Student: How does a nanobody grip a surface where charged side chains sit among hydrophobic patches and glycine-rich loops? That is the problem posed by this site on a DUF305 domain-containing protein from the Terrabacteria group.

Target: MEQHFLAQMIPHHEGAVAMAQLALTRAQHPELKRLAQTIIQDQTREIEQMRSWYRAWYGGEVPVGDAGSWDSGTGGGMMGGGMMGGGMMGGGMMSGYTDLRALEAATSFDKEFIEQMVPHHQMAVMMAHMALARADRSEVQQLARSIVTTQTQEIRQMREWYRAWYQ

Starting nanobody: QVQLVESGGGLVRPGGSLRLSCAASGSISYYRAMGWYRQAPGKQRELVARIRLVVGTEYADSVKGRFTISRDNAKNAVYLQMNSLKPEDTAVYYCNARPFDSPQQQYWGQGTQVTVSS

Here is the predicted structure of the unmutated complex.
């Protein structure tokens, strides 16, 4: 249980940090830039923590391709990636899917950021709830509670900004 | 198109050092991981070292303590510092990159020869 949670949450966090790094230079609203700074700081620390636990409890490093749709490259195309449980199984739960090129190319960076980050956060909250239901280790429980609390608040914030700026 | 260009290979005596470089045509910030693989004659290609965009490095057991992977975002490059080289390190070394945006893609460089010989 904990091993699977770490193996999925680490790559999921990496996606959020990558998007937030683009926002440091591309976000137009100061509120969004400040959120991006918080995401980078908090989630990088959480990645370091989770990697440390993975090594201590299971040995080795979290595999790069282990998270399913996230890292299923098989020679530069859709040919292999779609076969890993049919890429759409990664849609909801595994929709830690980030489209950094679409984000950078968007006519409104801030709008595209929220449209990608909100579902991305929702998946992390779902994964954290599942971990709270099943994890035995207090470290994982504490991290999962923090993810639920923090990322639910960030979702609400981003939705409010979306409404104010684009609706 | 992604292009990965390796450099820095060559012939070196046992105990010597080499530094491999991998230059990417696009921003290396778009790759979740970059790294080095090697293939010796008659052997399967193996991971040597990997560095993640956010946090994390990974090394083959046979090179731990001797090799160091690093990245330089400003120069858009990834490096492999190879110290205390042994004859068994002789191989073609390949740069590899895995993008965030295309989970089914891996990109490979052309390879650079490293030969460790007395």
């Amino acid at each position: 249980m904990e091993q699977h949670f770490l193996a999925q949450m680490i790559p999921h966090h990496e996606g959020a940090v990558a998007m937030a790094q683009l926002a440091l230079t591309r976000a137009q609203h100061p509120e969004l830039k400040r959120l991006a700074q918080t995401i980078i700081q908090d989630q990088t620390r959480e990645i370091e923590q989770m990697r440390s636990w993975y090594r201590a409890w299971y040995g080795g490093e979290v595999p790069v391709g282990d998270a399913g749709s996230w890292d299923s490259g098989t020679g530069g195309g859709m040919m292999g990636g779609g076969m890993m449980g049919g890429g759409m199984m990664g849609g909801g739960m595994m929709s830690g899917y980030t489209d950094l090129r679409a984000l950078e190319a968007a006519t409104s960076f801030d709008k595209e950021f929220i449209e990608q980050m909100v579902p991305h956060h929702q998946m992390a909250v779902m994964m954290a709830h599942m971990a709270l239901a099943r994890a035995d280790r207090s470290e994982v429980q504490q991290l999962a509670r923090s993810i639920v609390t923090t990322q639910t608040q960030e979702i609400r914030q981003m939705r409010e900004w979306y409404r104010a700026w684009y609706q | 198109q992604v292009q990965l260009v390796e450099s820095g290979g060559g012939l070196v005596r046992p105990g010597g050092s080499l530094r491999l470089s991998c230059a990417a045509s696009g921003s290396i910030s778009y790759y979740r991981a970059m790294g080095w693989y090697r293939q010796a004659p008659g052997k399967q290609r193996e991971l040597v070292a990997r560095i993640r965009l956010v946090v994390g490095t990974e090394y083959a057991d046979s090179v731990k303590g001797r090799f160091t992977i690093s990245r330089d975002n400003a120069k858009n490059a990834v490096y492999l510092q190879m110290n205390s080289l042994k004859p068994e390190d002789t191989a073609v070394y390949y740069c590899n990159a895995r993008p965030f945006d295309s989970p089914q893609q891996q990109y490979w460089g052309q390879g650079t020869q490293v030969t460790v010989s007395s």

Tutor: It has to cover the hydrophobic patches without burying unpaired charges. All the structures and binding effects we discuss are computer predictions, not laboratory measurements. Numbering runs sequentially along each chain, without an antibody scheme. Mutations are in the binder, and the residues they touch are the target's. Each mutant is built on and compared with the baseline, the best design so far.

Student: Take E58→H + R98→K. Binder E58 rests against target E61, while R98 grazes V64 and G65.

Tutor: The mutant comes out behind in the prediction. H58 only brushes E61, and K98 meets W70. The pose shifts, and binder R32 loses its salt bridge to target D71, which may outweigh the new contacts.

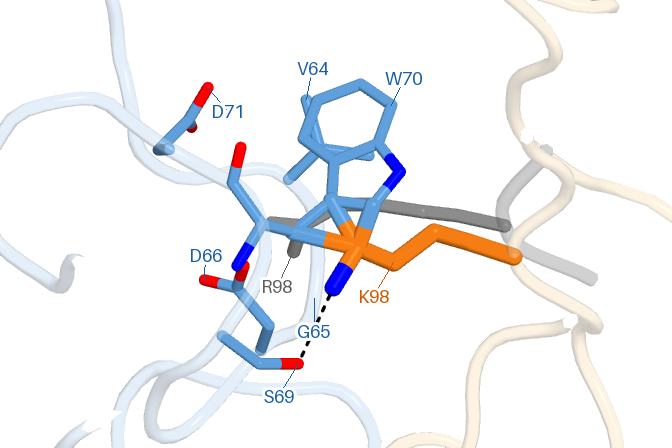
R98→K near target V64, G65 and W70, with the old side chain gray, the new one orange and target residues blue. Throughout, dashed lines are the polar contacts of just the one model drawn; the text goes by what most predictions agree on, which may be fewer bonds.

Student: What about R52→K + L53→F in CDR2? R52 lies against E14 and V64, forms a salt bridge with E14 and hydrogen-bonds to the V62 backbone. L53 skims A18 and Q21.

Tutor: A large predicted loss, with no reliable pose. Lysine keeps the charge but may not reproduce arginine's hydrogen bonds, or phenylalanine may crowd the helix.

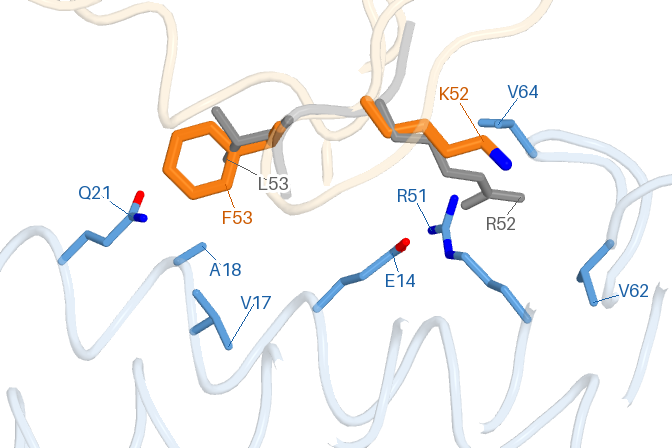
R52→K + L53→F with target E14, A18, Q21 and V62.

Student: And Y30→R + R52→W + G56→Y? Y30 contacts L100 and hydrogen-bonds to E104, R52 pairs with E14, and G56 just reaches R51.

Tutor: It underperforms badly in silico, and the model cannot place it confidently. Lost polar bonds or added bulk could each be responsible.

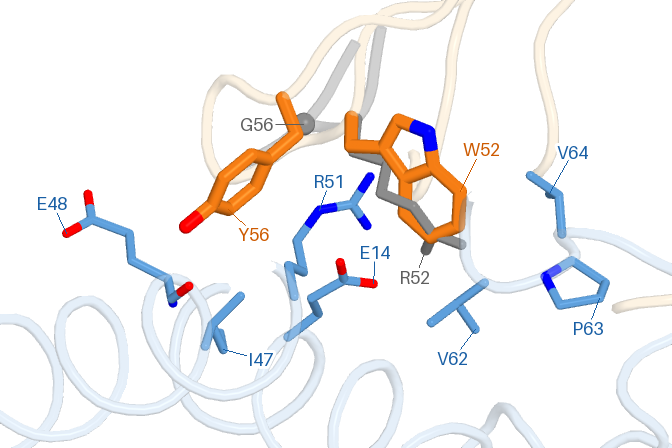
R52→W + G56→Y with target E14, R51 and V64.

Student: How does F100→Y alone fare? That CDR3 ring sits against E14, G15, A18 and L100.

Tutor: It is predicted to impair binding. Tyrosine keeps those contacts and adds a hydrogen bond to the E14 backbone. Perhaps that bond does not repay the cost of taking the hydroxyl out of water.

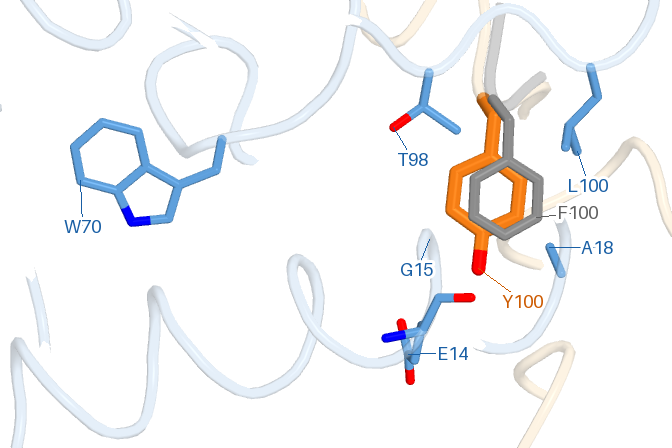
F100→Y with target E14, G15, A18 and L100.

Student: Consider L53→D + V54→I. L53 lightly touches A18 and Q21, and V54 nestles against E14 and V17.

Tutor: This falls far behind in the prediction, without a dependable pose. Aspartate may bring an unwelcome charge to an already acidic site, or isoleucine may overfill valine's space.

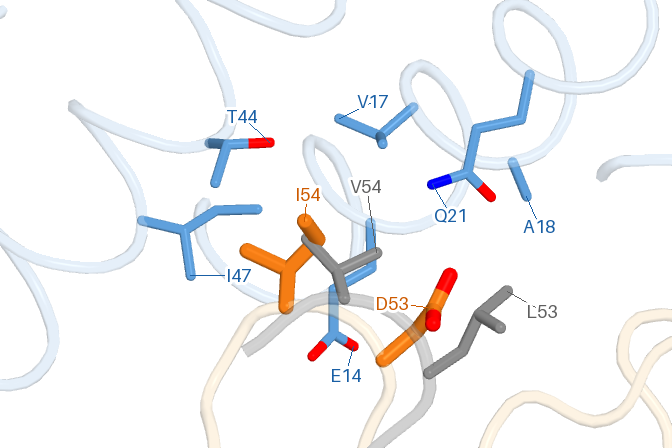
L53→D + V54→I laid onto the baseline pose, with target E14, V17, A18 and Q21.

Student: What of E58→D + R98→Y + Q104→G? E58 adjoins E61, R98 grazes V64 and G65, and Q104 leans on M78.

Tutor: The prediction is about level. D58 gains a salt bridge to R51 but stays near negative E61, Y98 settles against V64 and G65, and G104 brushes D66. The pose shifts and binder R52 packs less against E14, so the effects may cancel.

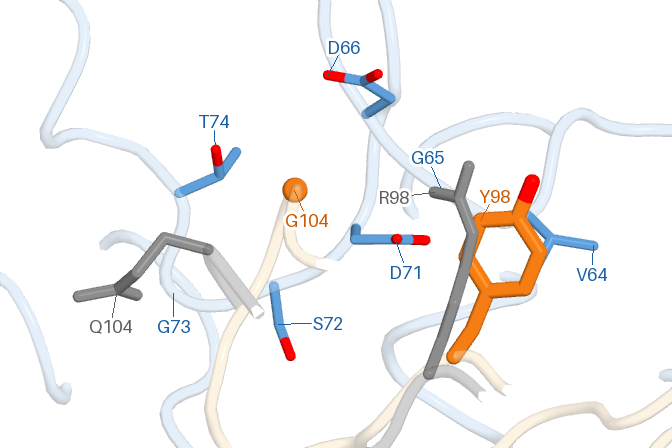
R98→Y + Q104→G with target V64, G65 and D66.

Student: Suppose we combine R52→K + G56→S + F100→Y, changing E14's salt-bridge partner, the glycine near R51 and the ring on A18 and L100.

Tutor: The predicted loss is large, and no convincing pose emerges. F100→Y alone costs less, so the CDR2 mutations probably add to the damage.

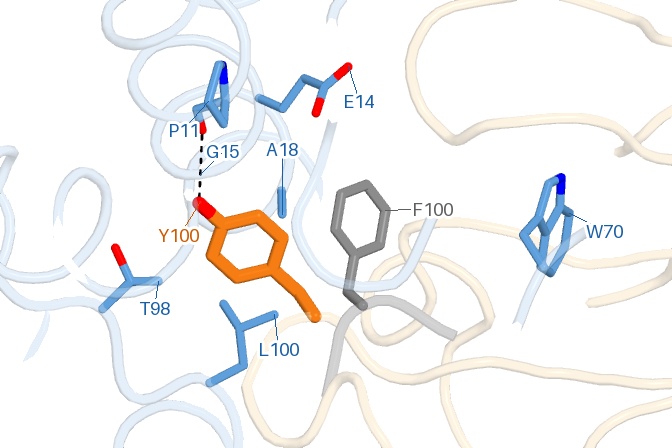
F100→Y with target E14, G15, A18 and L100.

Student: How about A33→V + Q104→G? A33 in CDR1 scarcely reaches V64, and Q104 contacts M78.

Tutor: This comes out ahead in the prediction and becomes the baseline. V33 presses against V64, and the G104 backbone hydrogen-bonds to D66. In a shifted pose, binder R32 leaves its packing on D71 for E14 and the V64 backbone. Valine plausibly fills a hydrophobic gap, though the mutations arrive together.

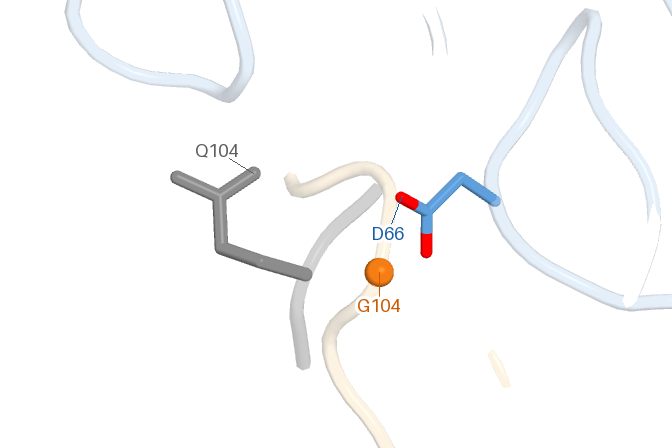
Q104→G near target D66, with the old binder laid onto the new pose.

Student: And L53→N, at the leucine that skims A18 and Q21?

Tutor: A predicted gain, so it is carried forward. N53 merely brushes Q21, and contacts do not explain the result. A neutral polar residue may simply suit the rim of the interface.

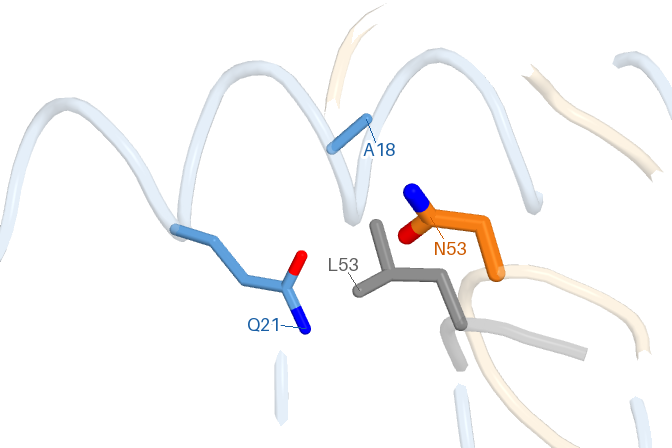
L53→N with target A18 and Q21.

Student: What does the reversal G104→Q do? In this baseline, G104 has no consistent partner.

Tutor: Predicted binding is essentially unchanged, and glycine stays. Glutamine finds no lasting partner either, which hints that A33→V mattered more in the earlier pair.

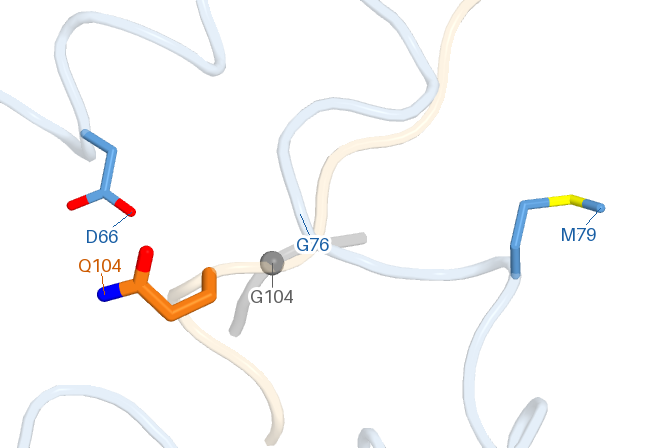
G104→Q with target D66, G76 and M79.

Student: Take R52→F + R98→H + Q105→A. R52 binds E14 and the V62 backbone but now lies near positive R51. R98 contacts V64, and Q105 touches nothing consistently.

Tutor: It outperforms the baseline in silico and replaces it. F52 lies against R51 and V64, H98 keeps the V64 contact, and A105 grazes G75. The pose shifts, and binder V55 gains a backbone hydrogen bond to R51. Phenylalanine may relieve repulsion while binder R32 provides the salt bridge to E14, but no single mutation can be credited.

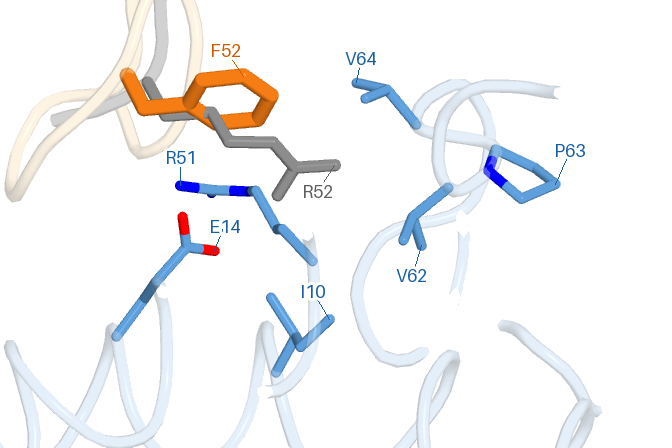
R52→F with target E14, R51, V62 and V64.

Student: What happens with R50→F + F100→V? R50 rests on V64, and F100 spans E14, G15, A18, T98 and L100.

Tutor: It is predicted to impair binding severely, leaving the pose uncertain. Valine is probably too short for that patch, and a rigid ring at 50 may also fit poorly.

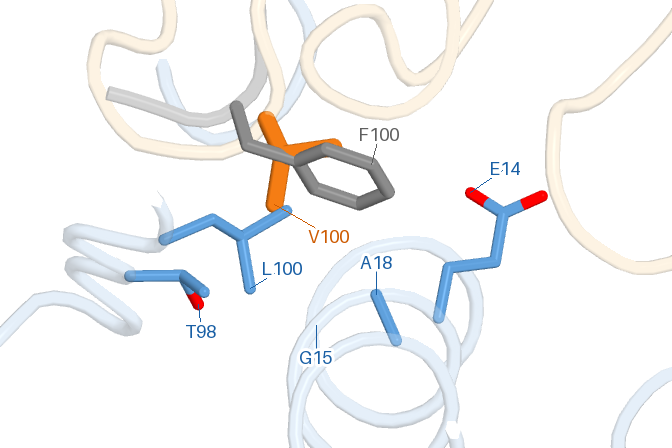
F100→V laid onto the baseline pose, with target G15, A18, T98 and L100.

Student: And F100→T + Q106→T, changing that same ring and a glutamine with no regular partner?

Tutor: It underperforms in silico. T100 retains only L100, and T106 skims G65 and D66. The pose shifts, and binder R32 loses its bond to the V64 backbone and nears positive R51. The ring's breadth seems to be missed.

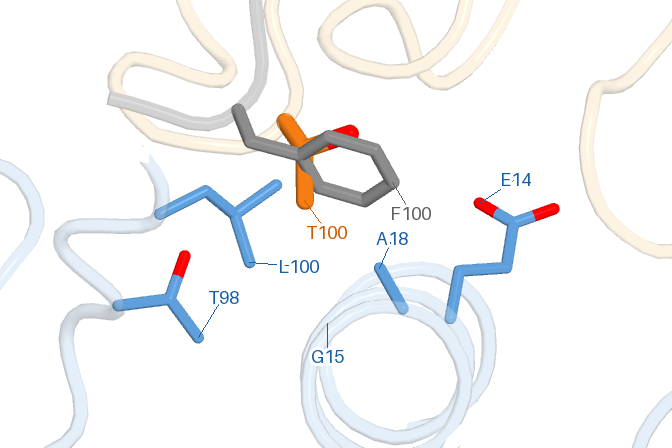
F100→T with target E14, A18, T98 and L100.

Student: Consider Y30→R + R32→L + F52→R. Y30 contacts L100, R101 and E104. R32 meets P11 and bonds to E14 and the V64 backbone, while F52 covers R51 and V64.

Tutor: The prediction puts it far behind, with no trustworthy pose. Leucine cannot make R32's polar bonds, and the arginines could face repulsion from target R101 and R51. Any of these might contribute.

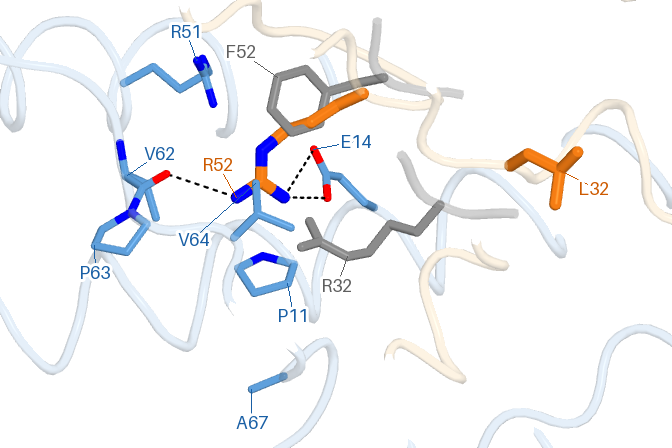
R32→L + F52→R with target P11, E14, R51 and V64.

Student: What about R50→K + D101→L + A105→V? R50 touches V64, D101 sits near negative D99, and A105 grazes G75.

Tutor: A predicted loss. L101 lies against D99 without the like-charge pairing, but K50 hardly reaches V64 and V105 has no steady partner. Weaker packing, or shielding D99 from water, may cost more than the relief is worth.

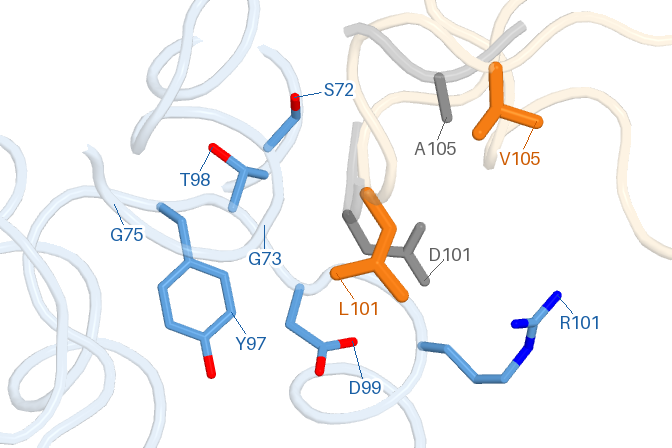
D101→L + A105→V with target G75, D99 and R101.

Student: Then F52→D, replacing the ring on R51 and V64 with an acid?

Tutor: On its own, it brings a large predicted loss and no credible pose. Although aspartate might pair with R51, it probably leaves V64 poorly covered and puts negative charge near E14.

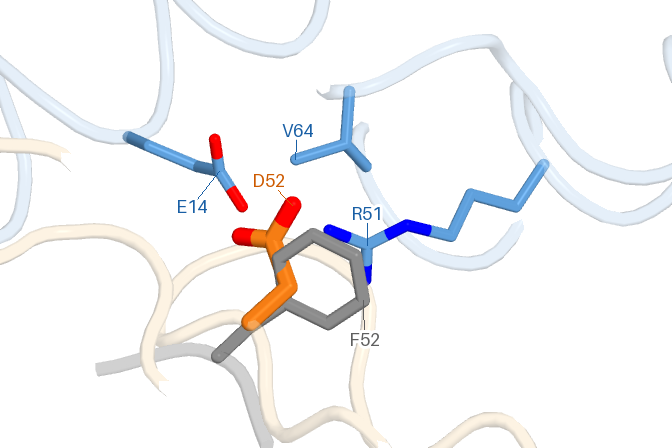
F52→D laid onto the baseline pose, with target E14, R51 and V64.

Student: How does R50→L + G104→L fare? R50 contacts V64, and G104 now skims A67, S69, G75 and G76.

Tutor: It comes out far behind in the prediction and cannot be placed reliably. Leucine might crowd the target's loop at 104, though glutamine was tolerated in an earlier baseline. Losing R50 is another candidate.

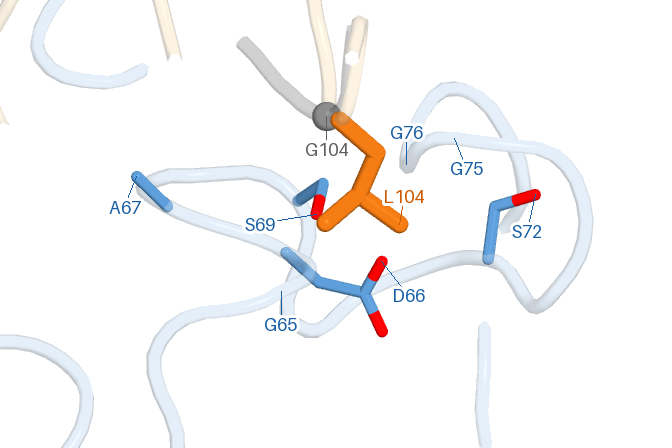
G104→L laid onto the baseline pose, with target A67, S69, G75 and G76.

Student: And R32→K + E58→L + A105→Y? R32 bonds to E14 and the V64 backbone, E58 adjoins E61, and A105 grazes G75.

Tutor: It underperforms sharply in silico. L58 rests on E61 and Y105 on G76, but K32 only brushes E14 and V64, losing the salt bridge and backbone bond. That suggests arginine's reach and shape matter beyond its charge.

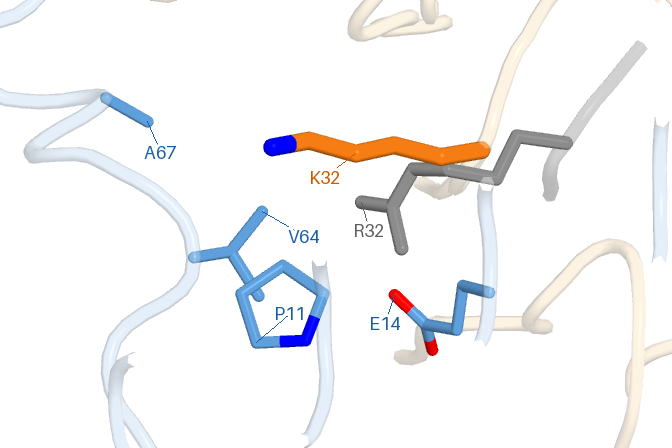
R32→K with target P11, E14 and V64.

Student: Which design is best overall?

Tutor: The baseline carrying A33→V + R52→F + L53→N + R98→H + Q104→G + Q105→A. It comes out far ahead of the start in the prediction, with a confidently modelled interface.

Final nanobody: QVQLVESGGGLVRPGGSLRLSCAASGSISYYRVMGWYRQAPGKQRELVARIFNVVGTEYADSVKGRFTISRDNAKNAVYLQMNSLKPEDTAVYYCNAHPFDSPGAQYWGQGTQVTVSS

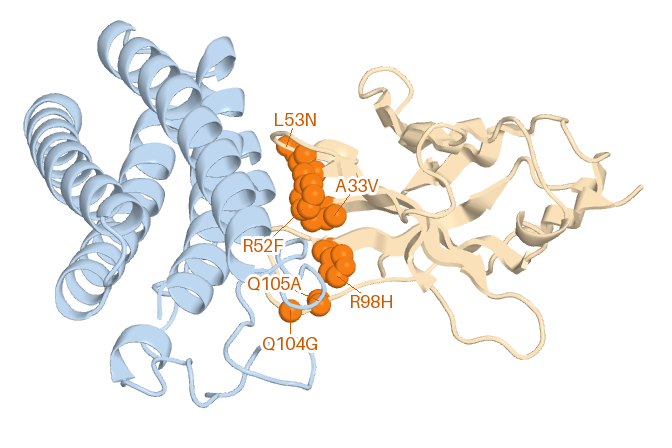
The final complex, with the target pale blue, the binder pale orange and side chains that differ from the start as orange spheres.

Student: So what does this target want from a binder?

Tutor: The predictions favor surrounding target V64 with binder V33, R50, F52 and H98, with the F52 ring also against target R51. They favor phenylalanine at binder 100 across G15, A18 and L100, and arginine at 32 to engage E14 and the V64 backbone. Binder Y30 adds packing and a hydrogen bond to E104, while the small hydrophobic V54 and V55 rest on the helices. At the rim, position 53 does better with asparagine than leucine.

The clearest things to avoid are aspartate at 52 and tyrosine at 100. Shrinking F100, or replacing Y30, R32 or R50, also accompanies predicted losses, though always alongside other mutations. Keeping a charge or adding a hydrogen bond is not enough here: the predictions favor side chains whose shape fits too.